# Editing a minibinder against dihydrofolate reductase

The binder covers a helix of a gammaproteobacterial dihydrofolate reductase, along with neighbouring strands and loops, a surface that mixes nonpolar and charged side chains. All structures and binding changes here are computed, not measured, with each variant judged by a prediction model's rating of its interface.

Target sequence: MDISLIVALANERVIGKLGTIPWELSHDMLWFKYHTLNKPIIMGRKTFDSIGKKPLLNRFNIVLSRSLVQNRYASDLVFVSTPEEALWISAKICNYFISEVMVIGGAQIYDLFLPYVNHLYITYINMNVFGDVFFPSYREGEWNEIFTRSYCLFPFVNYTYCFKIFERCVKYYYNL

Starting binder: QSAIEYFEEIAEFNPEEIMEFIEELADEFGFPEEFKEMLKGLTDEEREELKEEFREMIEDLLEAAKR

Here is the predicted structure of the unmutated complex.
Amino acid sequence: MDISLIVALANERVIGKLGTIPWELSHDMLWFKYHTLNKPIIMGRKTFDSIGKKPLLNRFNIVLSRSLVQNRYASDLVFVSTPEEALWISAKICNYFISEVMVIGGAQIYDLFLPYVNHLYITYINMNVFGDVFFPSYREGEWNEIFTRSYCLFPFVNYTYCFKIFERCVKYYYNL
Amino acid sequence: QSAIEYFEEIAEFNPEEIMEFIEELADEFGFPEEFKEMLKGLTDEEREELKEEFREMIEDLLEAAKR
Repeated sequence: MDISLIVALANERVIGKLGTIPWELSHDMLWFKYHTLNKPIIMGRKTFDSIGKKPLLNRFNIVLSRSLVQNRYASDLVFVSTPEEALWISAKICNYFISEVMVIGGAQIYDLFLPYVNHLYITYINMNVFGDVFFPSYREGEWNEIFTRSYCLFPFVNYTYCFKIFERCVKYYYNL
Repeated sequence: QSAIEYFEEIAEFNPEEIMEFIEELADEFGFPEEFKEMLKGLTDEEREELKEEFREMIEDLLEAAKR
């Protein structure tokens, strides 16, 4: 099982929540769906609340919460209390066709899992956005860029998306 | 390989199908009204550029996946 992380960043590493900025919906949503579809996804309770307290369709939703959670029934949704439980369940979902778990945020969840992440799926948005939630710093010498593509945000002439995938140079190997 | 097959089908969409897919993405992520009004306000040229960029992105993603 490979542990990966997906995030959208404005200037100065301000975190965008699942394309919550309206002008980035088309391309960032495609990028997000492409890289998360049919995979286990790990999120915090605040992120789950921000998407309307319902699982993202065609993904295995894992919500990490330290507090007591009322039982919620859904075939593709589970609540866990520790990062170890989140990874253990992700590993049981993974198989020959599903070899990657995606950490989708928010900031506290990124902090918890970043040491174990081997791939970063980053959307860079060249925009100044007011925000107080930041993605952790990471050392550029520890990561290889393996994918990059830039798109203009049509019809928003002044904005660009840059989509990148980074691979960690010294990989972490998850064992059950 | 359902995710790759899913996007291979979308890469063959005609322009109207591409626009419907973009609207379905917006609905999935809960951005329905303001974004849809913006899409309705696009000129024919702006719509064609959006469709072309979207198709290019799908093709780039599929090409990278084949390596």

Edited positions belong to the binder, while names such as K33 denote target residues unless marked otherwise. Each mutant is compared with the parent sequence, the best design so far.

1. Y to W at position 6 enlarges a first-helix ring that rests against K33 and L37. Predicted affinity decreases, and the parent sequence stays. The mutant has no reliable placement, so a poor fit for the larger ring is only a guess.

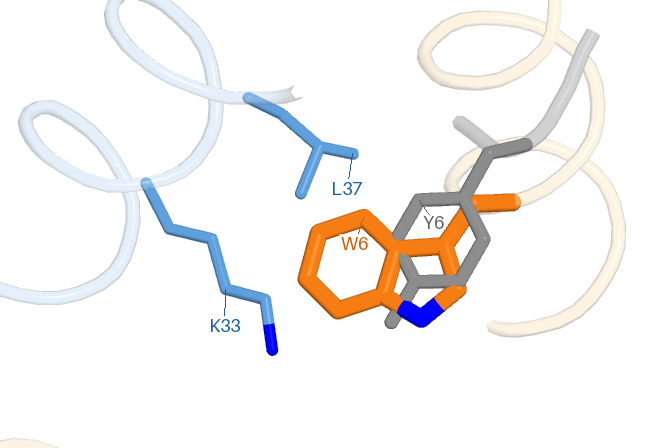
Y to W at position 6 beside target K33 and L37, with the old side chain gray, the new orange and target residues blue. Each close-up shows one of several predicted models, with close polar atoms joined by dashes; the text follows the consensus of the predictions, so the two can differ.

2. Three edits alter the fourth helix: F to L at position 54, I to L at 58 and D to V at 60. The first two residues touch L30, the phenylalanine also meets S26, and the aspartate forms a salt bridge with R149 and a hydrogen bond with Y151. The set is computed to be strongly unfavorable. No dependable pose emerges, but valine cannot supply either polar bond, a plausible cost.

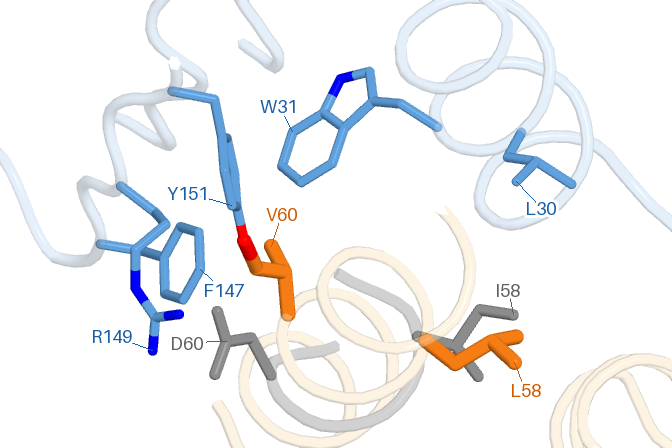
D to V at position 60 and I to L at 58, near target L30, R149 and Y151.

3. F to L at position 54 now comes alone, replacing the ring against S26 and L30. The modelled interaction gets stronger, and the edit is kept. Leucine retains both contacts and adds H27, while binder I22 reaches S26, suggesting that a smaller side chain seats better. The previous loss therefore probably involves position 58 or 60.

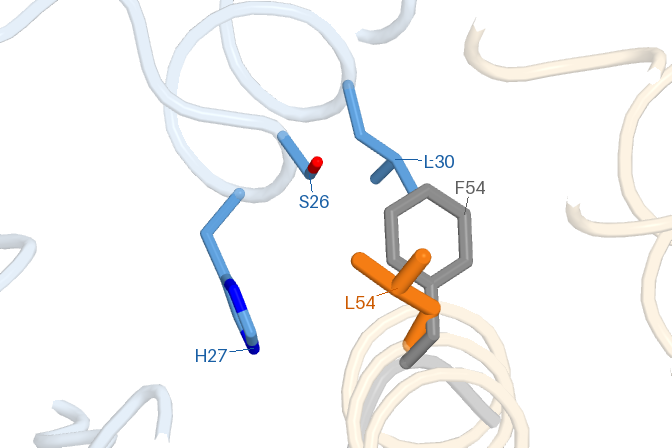
F to L at position 54, with target S26, H27 and L30.

4. This mutant combines L to V at position 25, E to R at 28 and L to E at 42. Position 25 lies against M29 and K33, the glutamate pairs with K33 and R59, and position 42 grazes P155. Predicted affinity decreases sharply. The pose is uncertain, though arginine would be expected to repel the glutamate's positive partners.

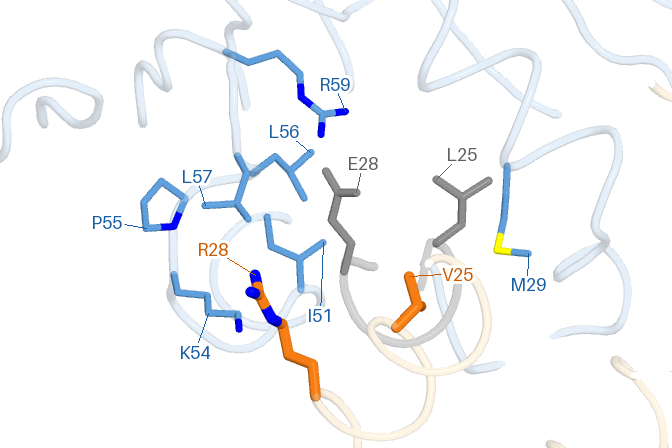
E to R at position 28 and L to V at 25, overlaid on the parent's pose near target M29 and R59.

5. F to N at position 31 puts a small polar group in place of a loop ring touching L18 and M29. The mutant is superior by the score and becomes the parent sequence. Asparagine makes no lasting contact; binder F21 gains L30, while contacts at positions 22, 29 and 54 lapse. These shifts do not readily explain the gain.

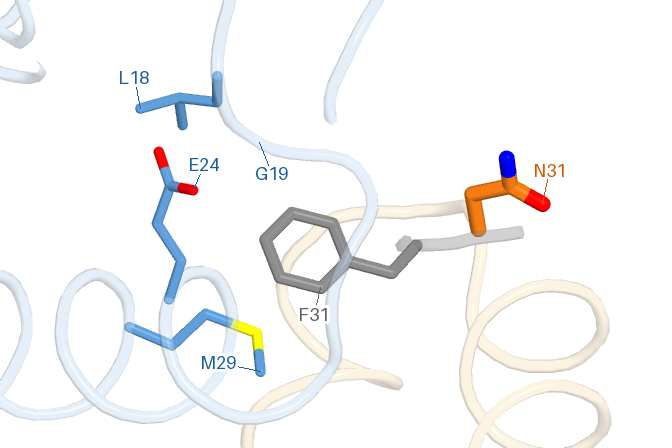
F to N at position 31, near target L18 and M29.

6. The edits are F to M at position 35, M to F at 57 and L to I at 61. Position 35 touches P22, L25 and M29; 57 nestles among H27, L30, W31, Y151 and F163; and 61 meets W31 and Y34. The modelled interaction gets much weaker. Position 57 keeps its neighbours, but 35 only brushes the target, and 61 loses W31 and a backbone hydrogen bond to Y34. Looser packing may be responsible.

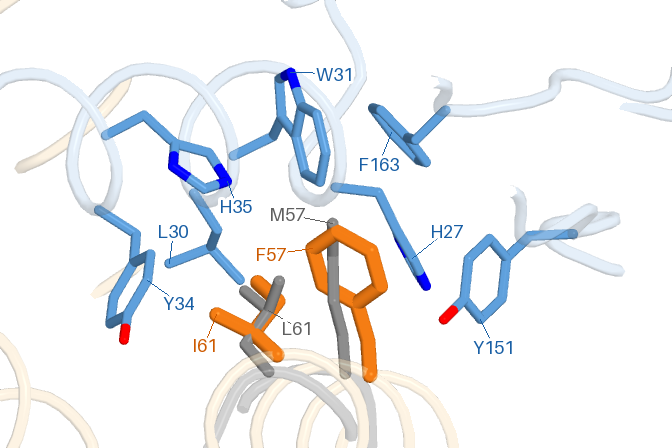
M to F at position 57 and L to I at 61, among target W31, Y34, Y151 and F163.

7. E to K at position 28, L to M at 39 and E to K at 53 replace residues that respectively pair with K33 and R59, graze P22 and touch W23. The result is far inferior by the score, with no trustworthy pose. Reversing the charge at position 28 is again a suspect.

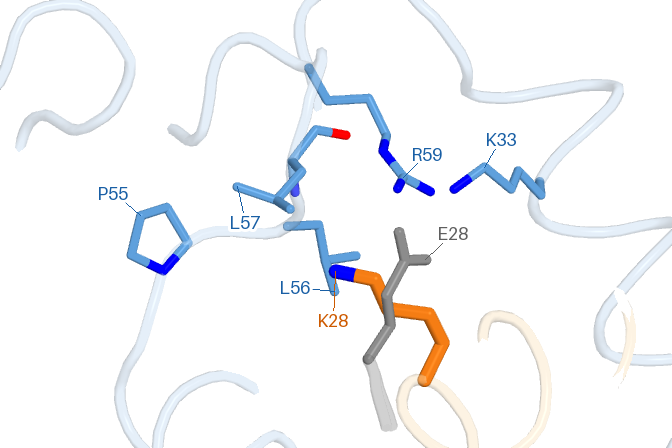
E to K at position 28, overlaid on the parent's pose near target K33 and R59.

8. Y to N at position 6, E to R at 46 and M to R at 57 change residues touching K33 and L37, W23, and the pocket around W31, respectively. Predicted affinity decreases steeply. The model cannot place this binder reliably; burying arginine's charge in a largely nonpolar pocket could contribute.

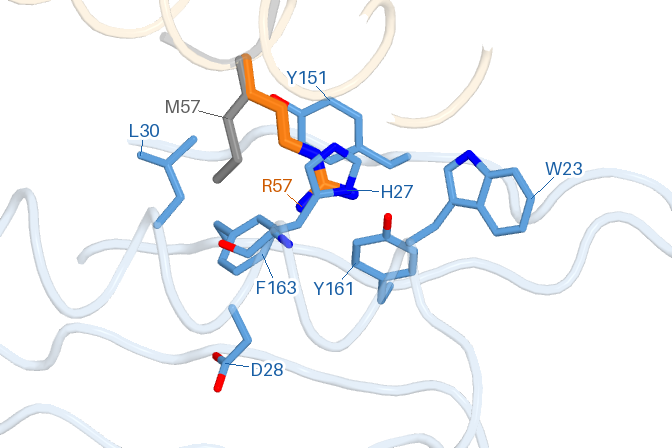
M to R at position 57, overlaid on the parent's pose near target H27, L30, Y151 and F163.

9. Y to W at position 6 returns with F to L at 7 and A to Y at 64. The old rings together cover L30, K33, Y34 and L37, and the alanine touches F147. This combination is computed to be favorable and is carried forward. Tryptophan now spans that whole helical patch, leucine keeps Y34, and tyrosine reaches I165 as well as F147. Since tryptophan alone is unfavorable in mutant 1, a smaller neighbour may give it room, although the tyrosine could also account for the gain.

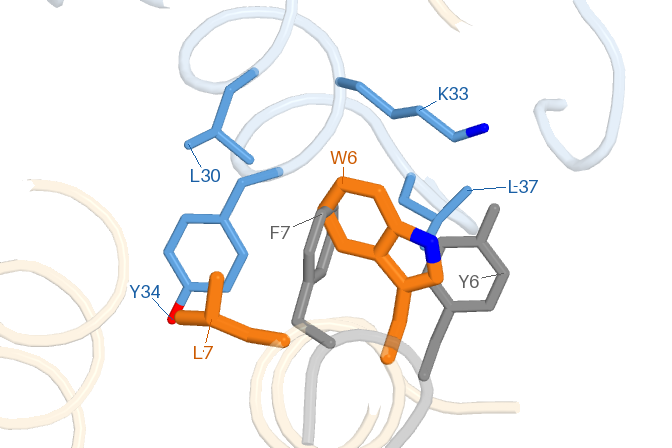
Y to W at position 6 and F to L at 7, with target L30, K33, Y34 and L37.

10. I to V at position 4 trims a side chain that just brushes Y34. Predicted affinity is essentially unchanged, so the parent sequence stays. Valine brushes Y34 too, and binder F35 picks up E24. The missing carbon apparently matters little at this edge.

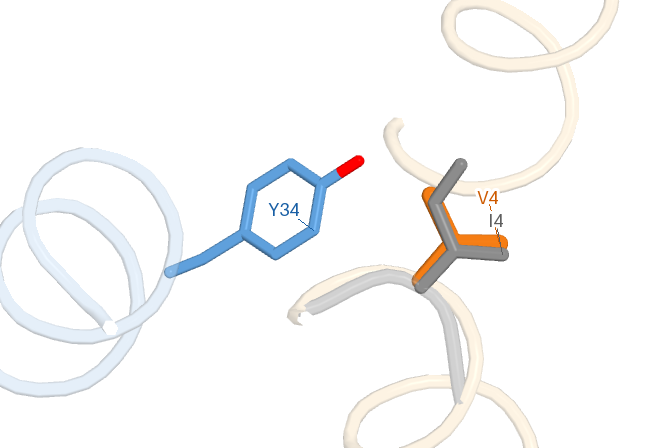
I to V at position 4, beside target Y34.

11. Next come F to L at position 29, G to A at 30 and F to I at 35. The first ring contacts L18, M29, F32 and L56, the glycine has no stable partner, and the second ring skims L25, S26 and M29. The modelled interaction gets weaker. Alanine reaches I51 and isoleucine settles against L25 and M29, but leucine holds only M29, a loss that may outweigh those additions.

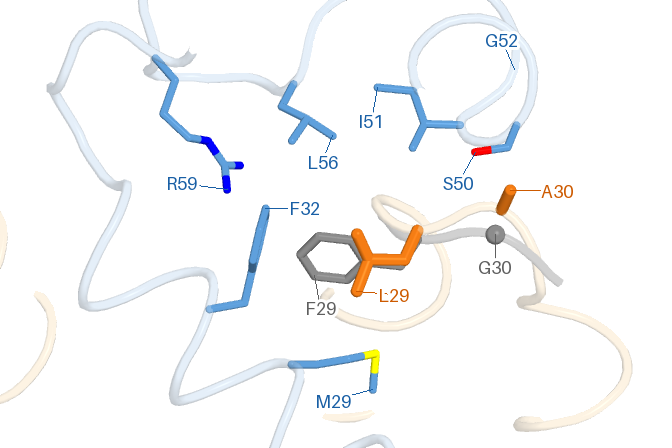
F to L at position 29 and G to A at 30, near target M29, F32, I51 and L56.

12. E to R at position 28, F to V at 29 and F to V at 35 replace the partner of K33 and R59 and the same two rings near M29. These edits are computed to be highly unfavorable. Neither valine keeps a steady contact, and arginine lies against M29, close to the positive R59. Repulsion and lost packing probably combine.

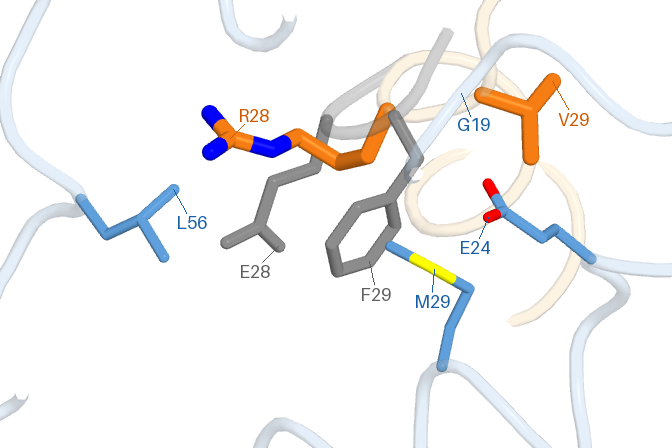
F to V at position 29 and E to R at 28 near target M29 and L56, with the parent overlaid on the mutant's pose.

13. A to L at position 3, F to M at 21 and E to D at 28 alter contacts with Y34 and L37, with L30, and with K33 and R59, respectively. A large decrease in predicted affinity follows. Leucine keeps its neighbours and aspartate keeps both salt bridges, but positions 21 and 54 lose L30. Preserving the charge seems insufficient, and uncovering L30 may be the cost.

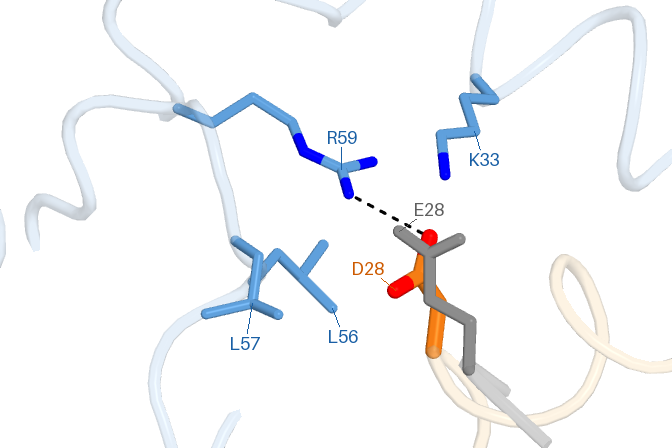
E to D at position 28, with target K33 and R59.

14. I to N at position 4, E to K at 28 and L to Y at 50 change the salt-bridging glutamate and two light contacts, at Y34 and at S26 and H27. By the score, the mutant is greatly inferior. Asparagine hydrogen-bonds to Y34, and tyrosine bonds to S26 and touches F154, but lysine finds no stable partner. The new bonds apparently cannot offset the lost salt bridges and reduced packing nearby.

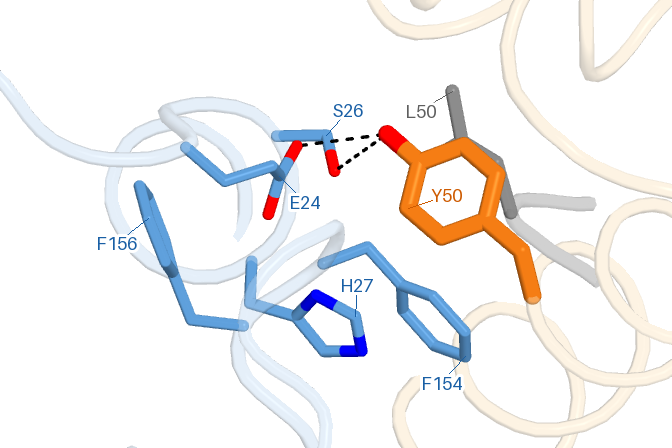
L to Y at position 50, near target S26, H27 and F154.

15. F to L at position 29, F to M at 35 and K to A at 51 replace both rings near M29 and a lysine with no regular target contact. Predicted affinity increases, and all three edits are kept. Unlike in mutant 11, leucine retains F32 and L56 along with M29. Methionine only grazes M29, while binder L25 gains K33 and binder A26 gains M29. The second helix may sit more snugly, but no single edit can be credited.

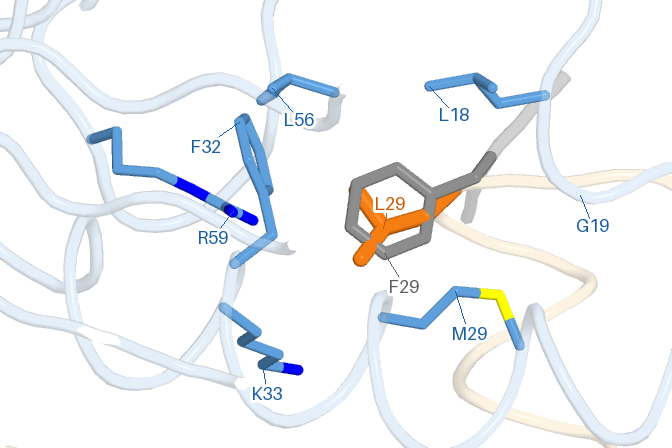
F to L at position 29, with target M29, F32 and L56.

Mutant 15 is the best design overall, far superior to the start by the score and with a confidently predicted interface. It also carries the edits of mutants 3, 5 and 9.

Final binder: QSAIEWLEEIAEFNPEEIMEFIEELADELGNPEEMKEMLKGLTDEEREELAEELREMIEDLLEYAKR

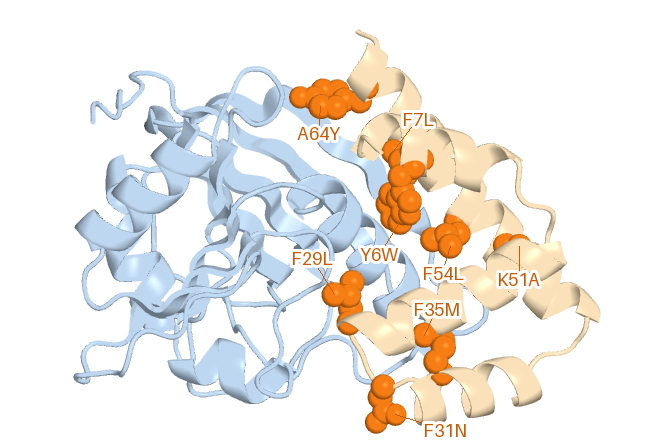
The final complex, with the target pale blue, the binder pale orange and side chains that differ from the start as orange spheres.

The predictions favor nonpolar cover along the target helix from M29 to Y34. That means leucine rather than phenylalanine at binder position 54, tryptophan at 6 accompanied by leucine at 7, and a side chain at 29 that reaches F32 and L56. Binder F21, L25, I58 and L61 extend this cover, M57 fills the pocket beside target W31, and tyrosine at 64 reaches the strands.

They also favor keeping glutamate at position 28 for K33 and R59, and aspartate at 60 for R149 and Y151, whereas position 31 needs no ring. Positive charge at 28 or 57, a nonpolar residue at 60 and thinner packing at 21 or 61 are best avoided, though each warning rests on edits made in combination.